User: The target is an ADF-H domain-containing protein from Dyadobacter.

Target sequence: MKTSSTSPTADSITRIGKFLNAEGQVHAVLSYNGSKNYLLMKWIGYSTDSEIIVALESMKKWSQSQGKARKLRFHVHDTKEVEGSWAGAMDYICNDFFPECHQAGLSCNISIISPDFFSKMASVTLFNQHGATVPTVLVNTLREAESFIAERQAKEA

Starting minibinder sequence: SIETYRAILDVLTAIARRLLREVRENGSEEARIQAEIVREEQEEVMEPLLREVMKEQKRRLGFGPD

Predicted complex (target, then binder):
């Protein structure tokens, strides 16, 4: 049954985790948007390669359990507040994270582009991966990410 | 093309890395000035690169700005 909400309510958001760097600062926040069925990782400031992988391992585990049960198809990464490059995690992302999330149902990775030069370079590299198991879409805002998701979900209906 | 712009950025990044090594190892003011110029060139190439990426994305997926 197709039903619209009768009230203009905020999305149903579940905070899954916060990830601290070695200095005790939050460098990533993982949440699930239940109203639109996507995982969101918001990256903040500088993260080391190992810190990125720890956070992504948590995102992967949720994608493989709760995400699979909910037929999760989309990840969104908000990198607008990122400082520096995350290119050092690229091999993990392409060879472990994406393939395993794809087996759980992930069909598209969406990245909100950072103003940081090196982060932009990493985003372009990810977008341009030939033969990637999970294609990457680059957007400028969360609203654009949500529009893409809504369009893809409507085509499936 | 995306590959052409990316190749240019890779070259500029390698040059910047070499210049910053000269600054670190030798205190060269000339290398510091040149590194700043290269940094500006990197940003100037990034803009058209992202435009080409958005065009290609729209072609593949029908999504994105015109």
């Amino acid at each position: 049954m197709k039903t619209s909400s009768t009230s203009p309510t905020a999305d149903s958001i579940t905070r899954i985790g916060k990830f601290l760097n070695a200095e005790g600062q939050v460098h990533a926040v993982l949440s699930y948007n239940g109203s639109k069925n996507y995982l969101l990782m918001k990256w903040i400031g500088y993260s080391t390669d190992s810190e990125i992988i720890v956070a992504l391992e948590s995102m992967k585990k949720w994608s493989q359990s709760q995400g699979k049960a909910r037929k999760l198809r989309f990840h969104v990464h908000d990198t607008k507040e990122v400082e520096g490059s995350w290119a050092g995690a690229m091999d993990y992302i392409c060879n472990d994270f994406f393939p395993e999330c794809h087996q759980a149902g992930l069909s598209c990775n969406i990245s909100i582009i950072s103003p940081d030069f090196f982060s932009k370079m990493a985003s372009v590299t990810l977008f341009n991966q030939h033969g990637a198991t999970v294609p990457t879409v680059l957007v400028n805002t969360l609203r654009e990410a949500e529009s893409f998701i809504a369009e893809r979900q409507a085509k499936e209906a | 093309s995306i590959e052409t712009y990316r190749a240019i950025l890779d070259v500029l990044t390698a040059i910047a890395r070499r210049l910053l090594r000269e600054v670190r190892e030798n205190g060269s003011e000339e290398a510091r000035i040149q590194a700043e110029i290269v940094r500006e060139e990197q940003e100037e190439v990034m803009e058209p690169l992202l435009r080409e990426v958005m065009k290609e994305q729209k072609r593949r997926l029908g999504f994105g700005p015109d």

Expert: Every structure and outcome here reflects a computed view of the interface rather than a laboratory measurement.

User: My colleague thinks the binder with p.Ala16Tyr/p.Met54Phe binds more poorly than the starting one. Is that true?

Expert: No, it is predicted to bind more strongly. In helix 1, Ala16 has no steady contact, whereas Tyr16 reaches target Phe118. In helix 2, Phe54 keeps methionine's contact with target Leu138 and adds Ile113. Binder Arg39 also settles against target Phe117. The rings plausibly cover more hydrophobic surface, though neither can be credited alone. This becomes the working design.

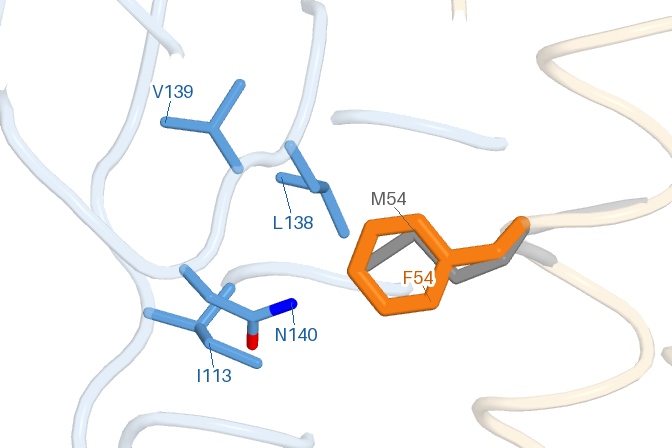
Binder p.Met54Phe near target Ile113 and Leu138, with the old side chain gray, the new one orange and target residues blue. The close-ups each come from a single predicted structure, whose polar contacts are dashed; the text follows the consensus of the predictions, so the two can differ.

User: How would binding shift with p.Thr13Met/p.Met46Glu?

Expert: It would likely weaken sharply, so the working design stays. Met13 lies against target Phe117 and Phe118, which threonine only grazes. In helix 2, Met46 touches target Phe117, Lys120 and Met121; Glu46 loses Met121 and forms a salt bridge to Lys120, while binder Glu43 loses its own. Placing a charge in this greasy patch may be the main cost.

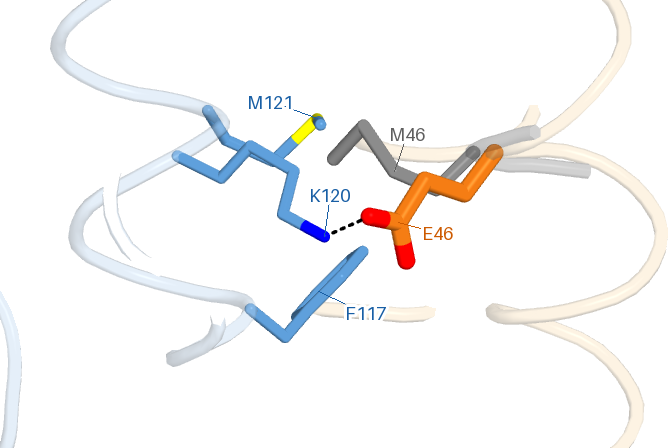
Binder p.Met46Glu with target Phe117, Lys120 and Met121.

User: True or false: p.Arg39His/p.Phe54Tyr would boost affinity.

Expert: False; predicted affinity stays level, and neither mutation is kept. His39 rests on target Phe117 as arginine does. Tyr54 retains target Leu138 but trades Ile113 for a hydrogen bond to Asn140, so a polar gain may offset lost packing.

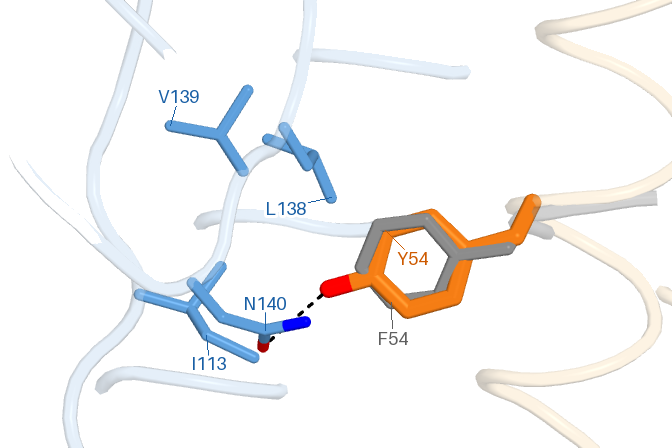
Binder p.Phe54Tyr with target Ile113, Leu138 and Asn140.

User: True or false: with p.Ile2Tyr/p.Gln42Leu, the binder no longer binds as well as the working design.

Expert: True, it is predicted to bind far less well, and the pair is dropped. Ile2 only brushes the target, while Tyr2 touches target Val124 and hydrogen-bonds to Asn128. Leu42, like glutamine, meets target Phe117. However, binder Glu43 and Leu49 lose target Phe117 and Val124 respectively, suggesting that helix 2 sits less well.

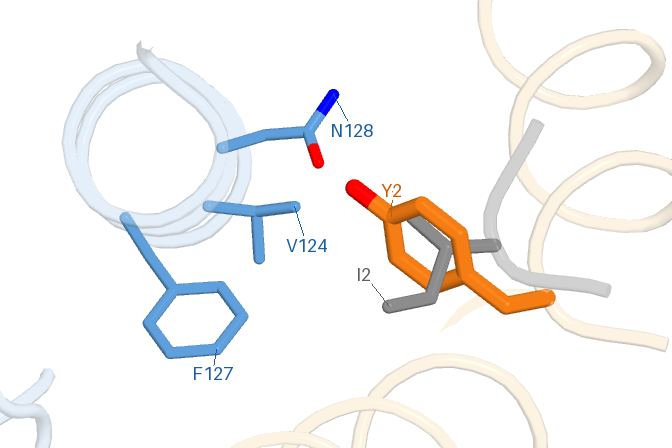
Binder p.Ile2Tyr with target Val124, Phe127 and Asn128.

User: My colleague expects p.Gln42Ala/p.Phe54Val to bind more poorly than the working design. Do you agree?

Expert: Yes, predicted binding is far poorer, so neither is kept. Binder Gln42 and Phe54 cover separate target patches, Phe117 and Ile113 with Leu138. Shortening both could loosen helix 2 at two points, but this design has no reliably modelled placement from which to read new contacts.

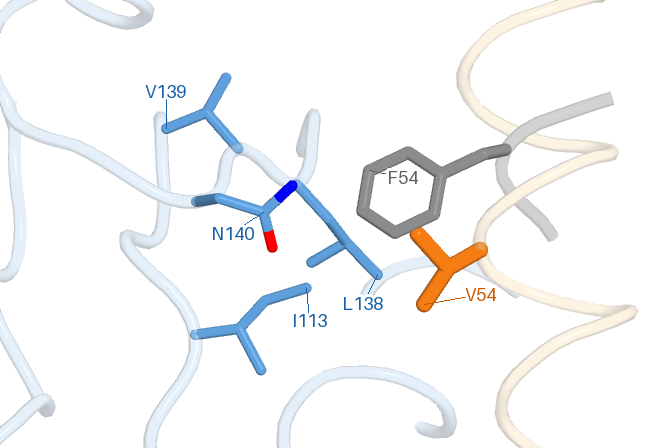
Binder p.Phe54Val with target Ile113 and Leu138.

User: What would p.Phe54Asn/p.Leu61Asn do to binding?

Expert: It would probably not shift, and the working design stands. Asn54 gives up the ring's contacts with target Ile113 and Leu138. Late in helix 2, Asn61 hydrogen-bonds to target Arg152, as the Leu61 backbone does, and binder Phe63 gains target Val137. Either these compensate or the ring at 54 matters less than its contacts suggest.

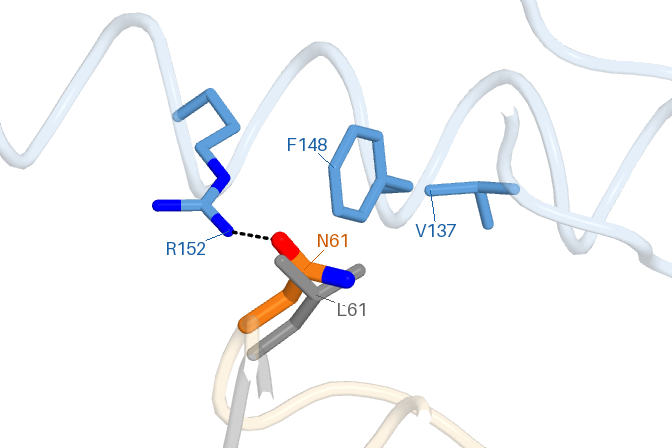
Binder p.Leu61Asn with target Val137, Phe148 and Arg152.

User: True or false: p.Arg6Leu/p.Leu61Tyr would raise affinity.

Expert: True, predicted affinity goes up. In helix 1, Arg6 touches target Met121 and hydrogen-bonds to Thr125; Leu6 instead nestles against target Val124. Tyr61 keeps the backbone bond to target Arg152 and adds packing on Val137. Binder Ile2 and Glu3 also engage target Asn128. Better matching of nonpolar surfaces may explain the gain, and both mutations join the working design.

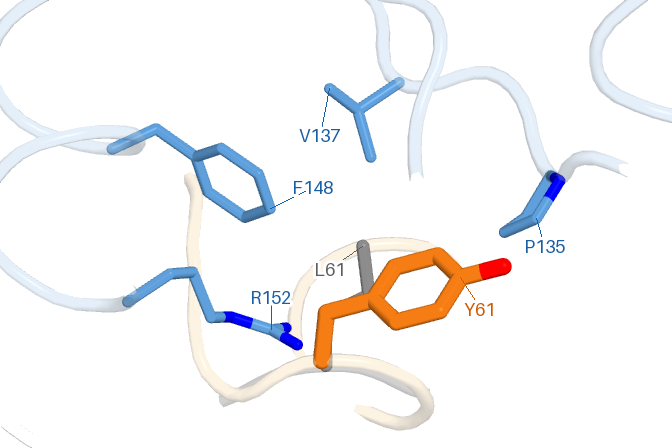
Binder p.Leu61Tyr with target Val137, Phe148 and Arg152.

User: True or false: with p.Arg39Asn/p.Glu40Arg, binding falls short of the working design.

Expert: True, modelled binding is much weaker, so the pair is discarded. Asn39 replaces arginine's packing on target Phe117 with hydrogen bonds to that residue's backbone and to target Asp116. Position 40 has no steady contact either way. Binder Leu12 and Tyr16 gain contacts, but Glu3, Leu6 and Glu43 each lose one, so the binder may be shifting into a poorer fit.

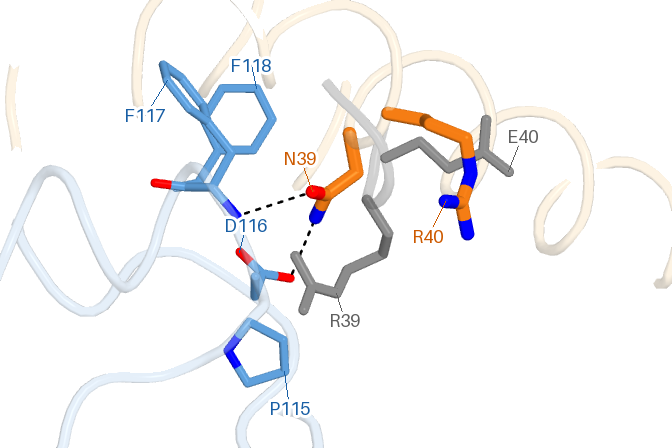
Binder p.Arg39Asn/p.Glu40Arg near target Asp116 and Phe117, with the old binder overlaid on the new pose.

User: Does p.Thr13Asn/p.Ile15Glu bind more poorly, as my colleague thinks?

Expert: No, predicted binding is comparable, and the working design is unchanged. Asn13, like threonine, only skims target Phe117 and Met121, and position 15 makes no steady contact before or after. Their marginal role in helix 1 may explain the tolerance, although binder Leu6 loses target Val124.

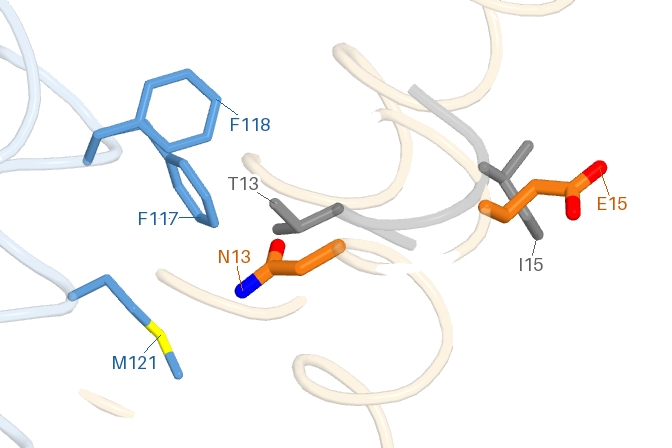
Binder p.Thr13Asn/p.Ile15Glu with target Phe117, Phe118 and Met121.

User: How would binding change if the binder took on p.Leu6Tyr/p.Arg60Ile?

Expert: It would likely weaken, so neither is adopted. Tyr6 keeps target Val124, adds Met121 and hydrogen-bonds to Thr125. Ile60, however, loses the contact that the long arginine makes with target Phe127. Binder Val53 also leaves target Val124, and binder Tyr61 loses its bond to target Arg152. The losses along helix 2 may outweigh the gains.

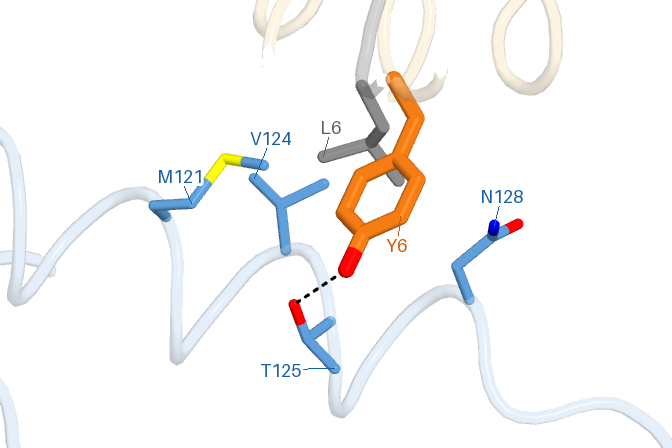
Binder p.Leu6Tyr with target Met121, Val124 and Thr125.

User: True or false: p.Glu3Asp/p.Arg39Ala would boost affinity.

Expert: False; computed affinity holds level, and the working design stays. Glu3 hydrogen-bonds to target Asn128 and His130, while the shorter Asp3 reaches only Asn128. Ala39 loses arginine's contact with target Phe117. Both lost contacts appear dispensable.

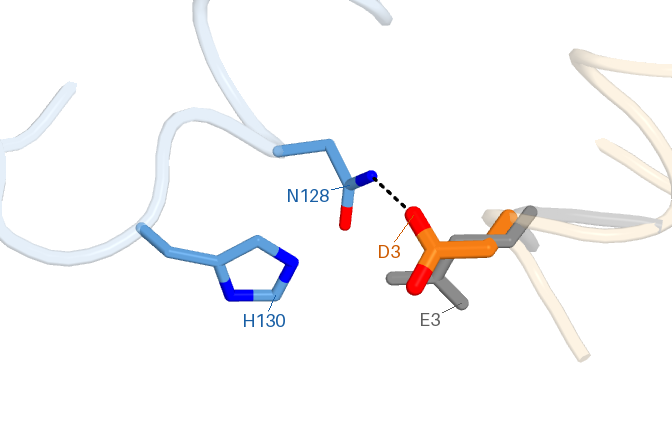
Binder p.Glu3Asp with target Asn128 and His130.

User: True or false: with p.Ile2Ser/p.Val53Gly, the binder no longer binds as well.

Expert: True, it is expected to bind far less well, and both are dropped. Ser2 scarcely reaches target Asn128, where isoleucine packs. Val53 sits against target Val124 and Phe127, whereas glycine only grazes Phe127. Binder Leu6 and Leu9 lose contacts too. Glycine may leave a hydrophobic gap and destabilize helix 2, though its effect is not isolated.

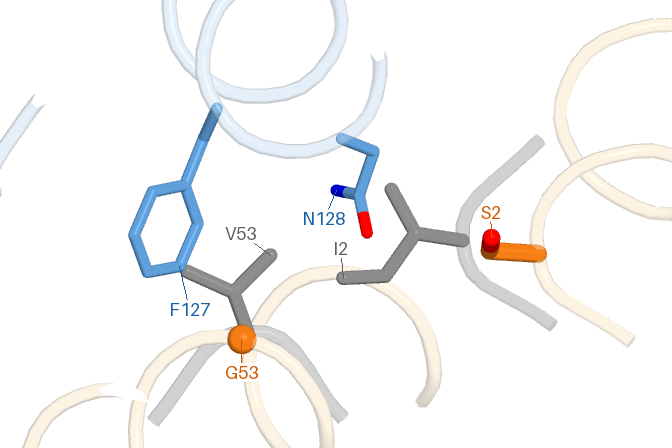
Binder p.Ile2Ser/p.Val53Gly near target Phe127 and Asn128, with the old binder overlaid on the new pose.

User: My colleague thinks p.Glu3Ala/p.Glu56Asp binds more poorly. What is your view?

Expert: No, modelled binding is comparable, and neither is carried forward. Ala3 cannot make glutamate's hydrogen bonds to target Asn128 and His130, while Asp56 preserves the contact with target Phe127. Those bonds may add little because water can satisfy the same groups.

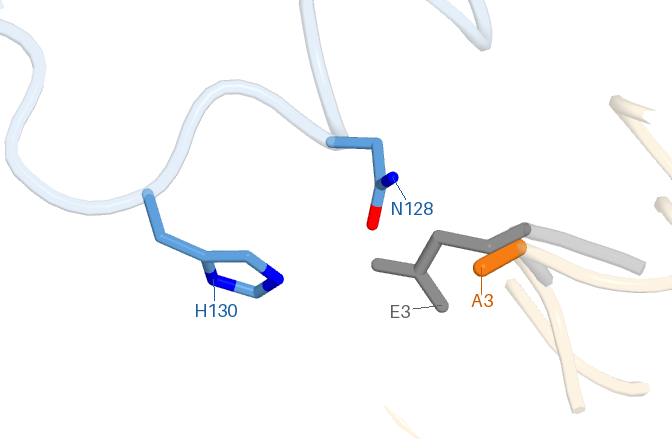
Binder p.Glu3Ala with target Asn128 and His130.

User: How would binding shift with p.Ile2Val/p.Tyr61Asp?

Expert: It would probably not move, so the working design remains. Val2 touches target Asn128 as isoleucine does. Asp61 loses the ring's packing on target Val137 but keeps the bond to Arg152. That bond uses the binder's backbone, which may help explain the tolerance for such a different side chain.

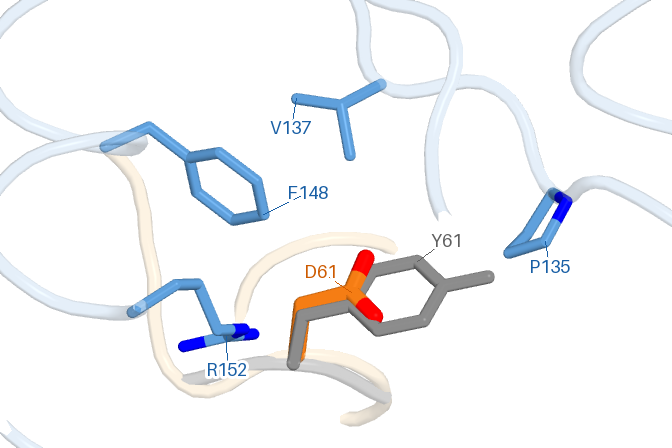
Binder p.Tyr61Asp with target Val137, Phe148 and Arg152.

User: True or false: p.Arg39Phe/p.Val53Leu would increase affinity.

Expert: False; predicted affinity goes down, and the pair is set aside. Phe39 meets target Phe117 as arginine does, and Leu53 keeps target Val124 and Phe127 while adding Leu138. The contacts do not explain the decline, although crowding by the larger leucine is possible.

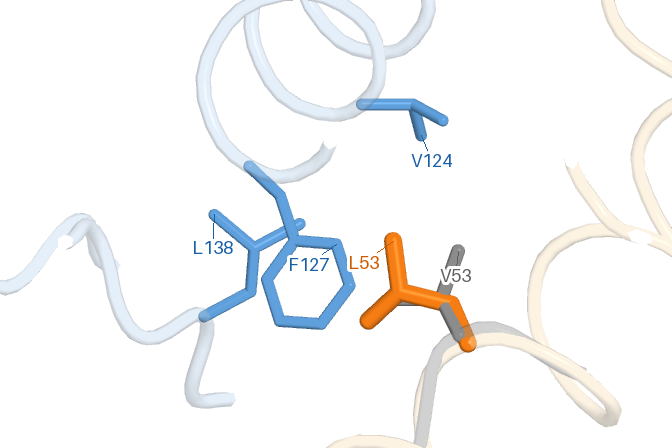
Binder p.Val53Leu with target Val124, Phe127 and Leu138.

User: True or false: with p.Glu41Ala/p.Tyr61Ile, binding no longer matches the working design.

Expert: False; it is predicted to bind about as well, though neither mutation is kept. Position 41 has no steady contact in either form. Ile61 retains target Val137 and exchanges the Arg152 bond for packing on Phe148, perhaps an even trade. Binder Glu43 loses its salt bridge to target Lys120 without evident cost.

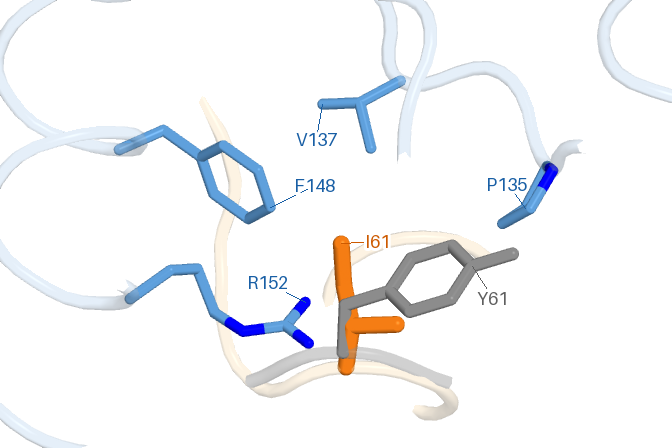
Binder p.Tyr61Ile with target Val137, Phe148 and Arg152.

User: Is it true, as my colleague believes, that p.Gln42Ile/p.Phe63Leu binds more poorly?

Expert: Yes, predicted binding is weaker, so the working design holds. Ile42 still touches target Phe117. In the binder's tail loop, Phe63 lies on target Val139 and Phe148, whereas Leu63 meets Val137 and Phe148. Binder Leu9 and Met46 lose target Phe117 and Met121 respectively, suggesting looser central packing, for which either mutation could be responsible.

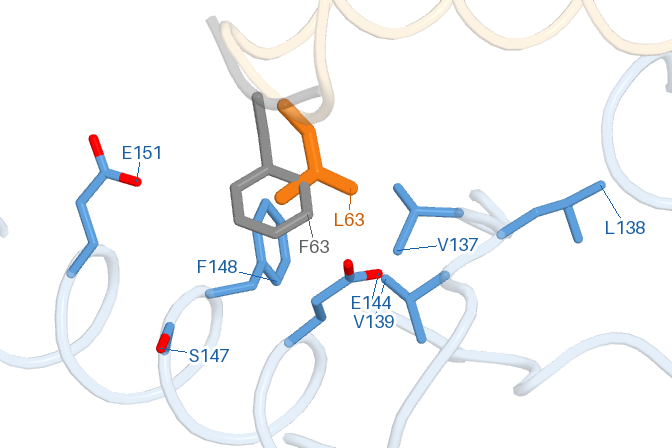
Binder p.Phe63Leu with target Val137, Val139 and Phe148.

User: How would binding respond to p.Leu6Phe/p.Gln42Glu?

Expert: It would likely weaken, and neither is retained. Phe6 spreads from target Val124 onto Thr125 and Asn128, while binder Ile2 and Glu3 lose hold of that asparagine. Glu42 stays on target Phe117 but brings a charge. The ring may displace its neighbors, or the charge may suit the aromatic surface poorly.

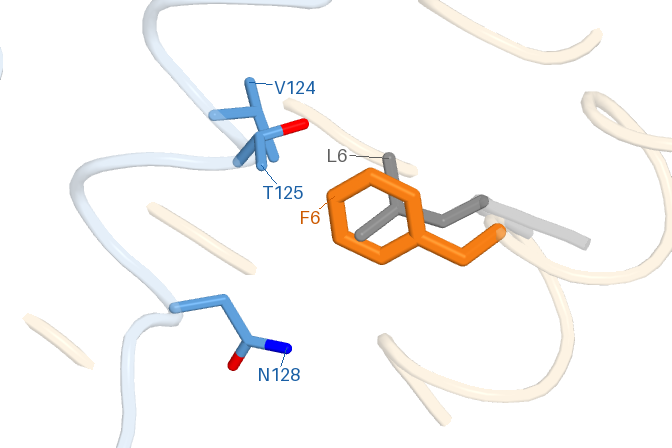
Binder p.Leu6Phe with target Val124, Thr125 and Asn128.

User: Which design is best overall, and what does this target want from a binder?

Expert: The best carries p.Arg6Leu/p.Ala16Tyr/p.Met54Phe/p.Leu61Tyr. It has a confidently modelled interface and is predicted to bind far better than the starting design.

Final sequence: SIETYLAILDVLTAIYRRLLREVRENGSEEARIQAEIVREEQEEVMEPLLREVFKEQKRRYGFGPD

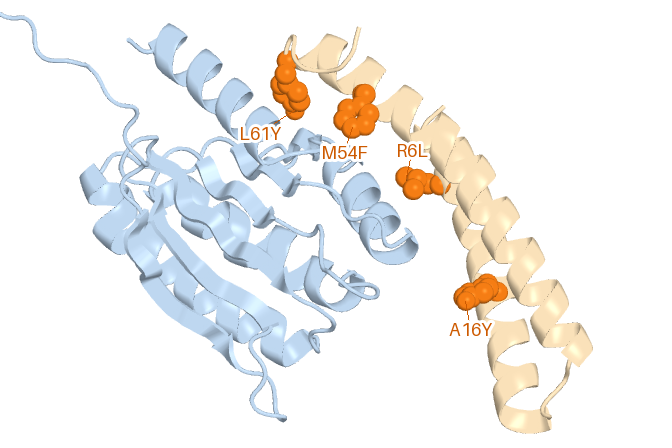
The final complex, with the target pale blue, the binder pale orange and side chains that differ from the start as orange spheres.

The predictions favor broad, largely nonpolar packing. Binder Leu9, Tyr16, Gln42 and Met46 cover the target patch of Phe117, Phe118 and Met121. Binder Leu6, Leu49, Val53 and Arg60 cover target Val124 and Phe127. Binder Phe54, Gln57, Tyr61 and Phe63 follow the target strand from Val137 to Val139, with Gln57 hydrogen-bonding to its backbone and Phe63 also reaching target Phe148.

Because the mutations come in pairs, individual preferences are inferences. On the binder, the predictions favor leucine over arginine or a ring at 6, tyrosine at 16, glutamine at 42, methionine at 46, compact valine at 53, a long side chain at 60 and a ring at 63. Positions 3 and 61 accept varied chemistry, and 54 tolerates tyrosine or asparagine in the pairs tried.

They disfavor a charge at 46, glycine or extra bulk at 53, and replacing Gln42, which accompanies weaker predicted binding every time. Above all, they favor preserving packing across both helices over adding a hydrogen bond or salt bridge at its expense.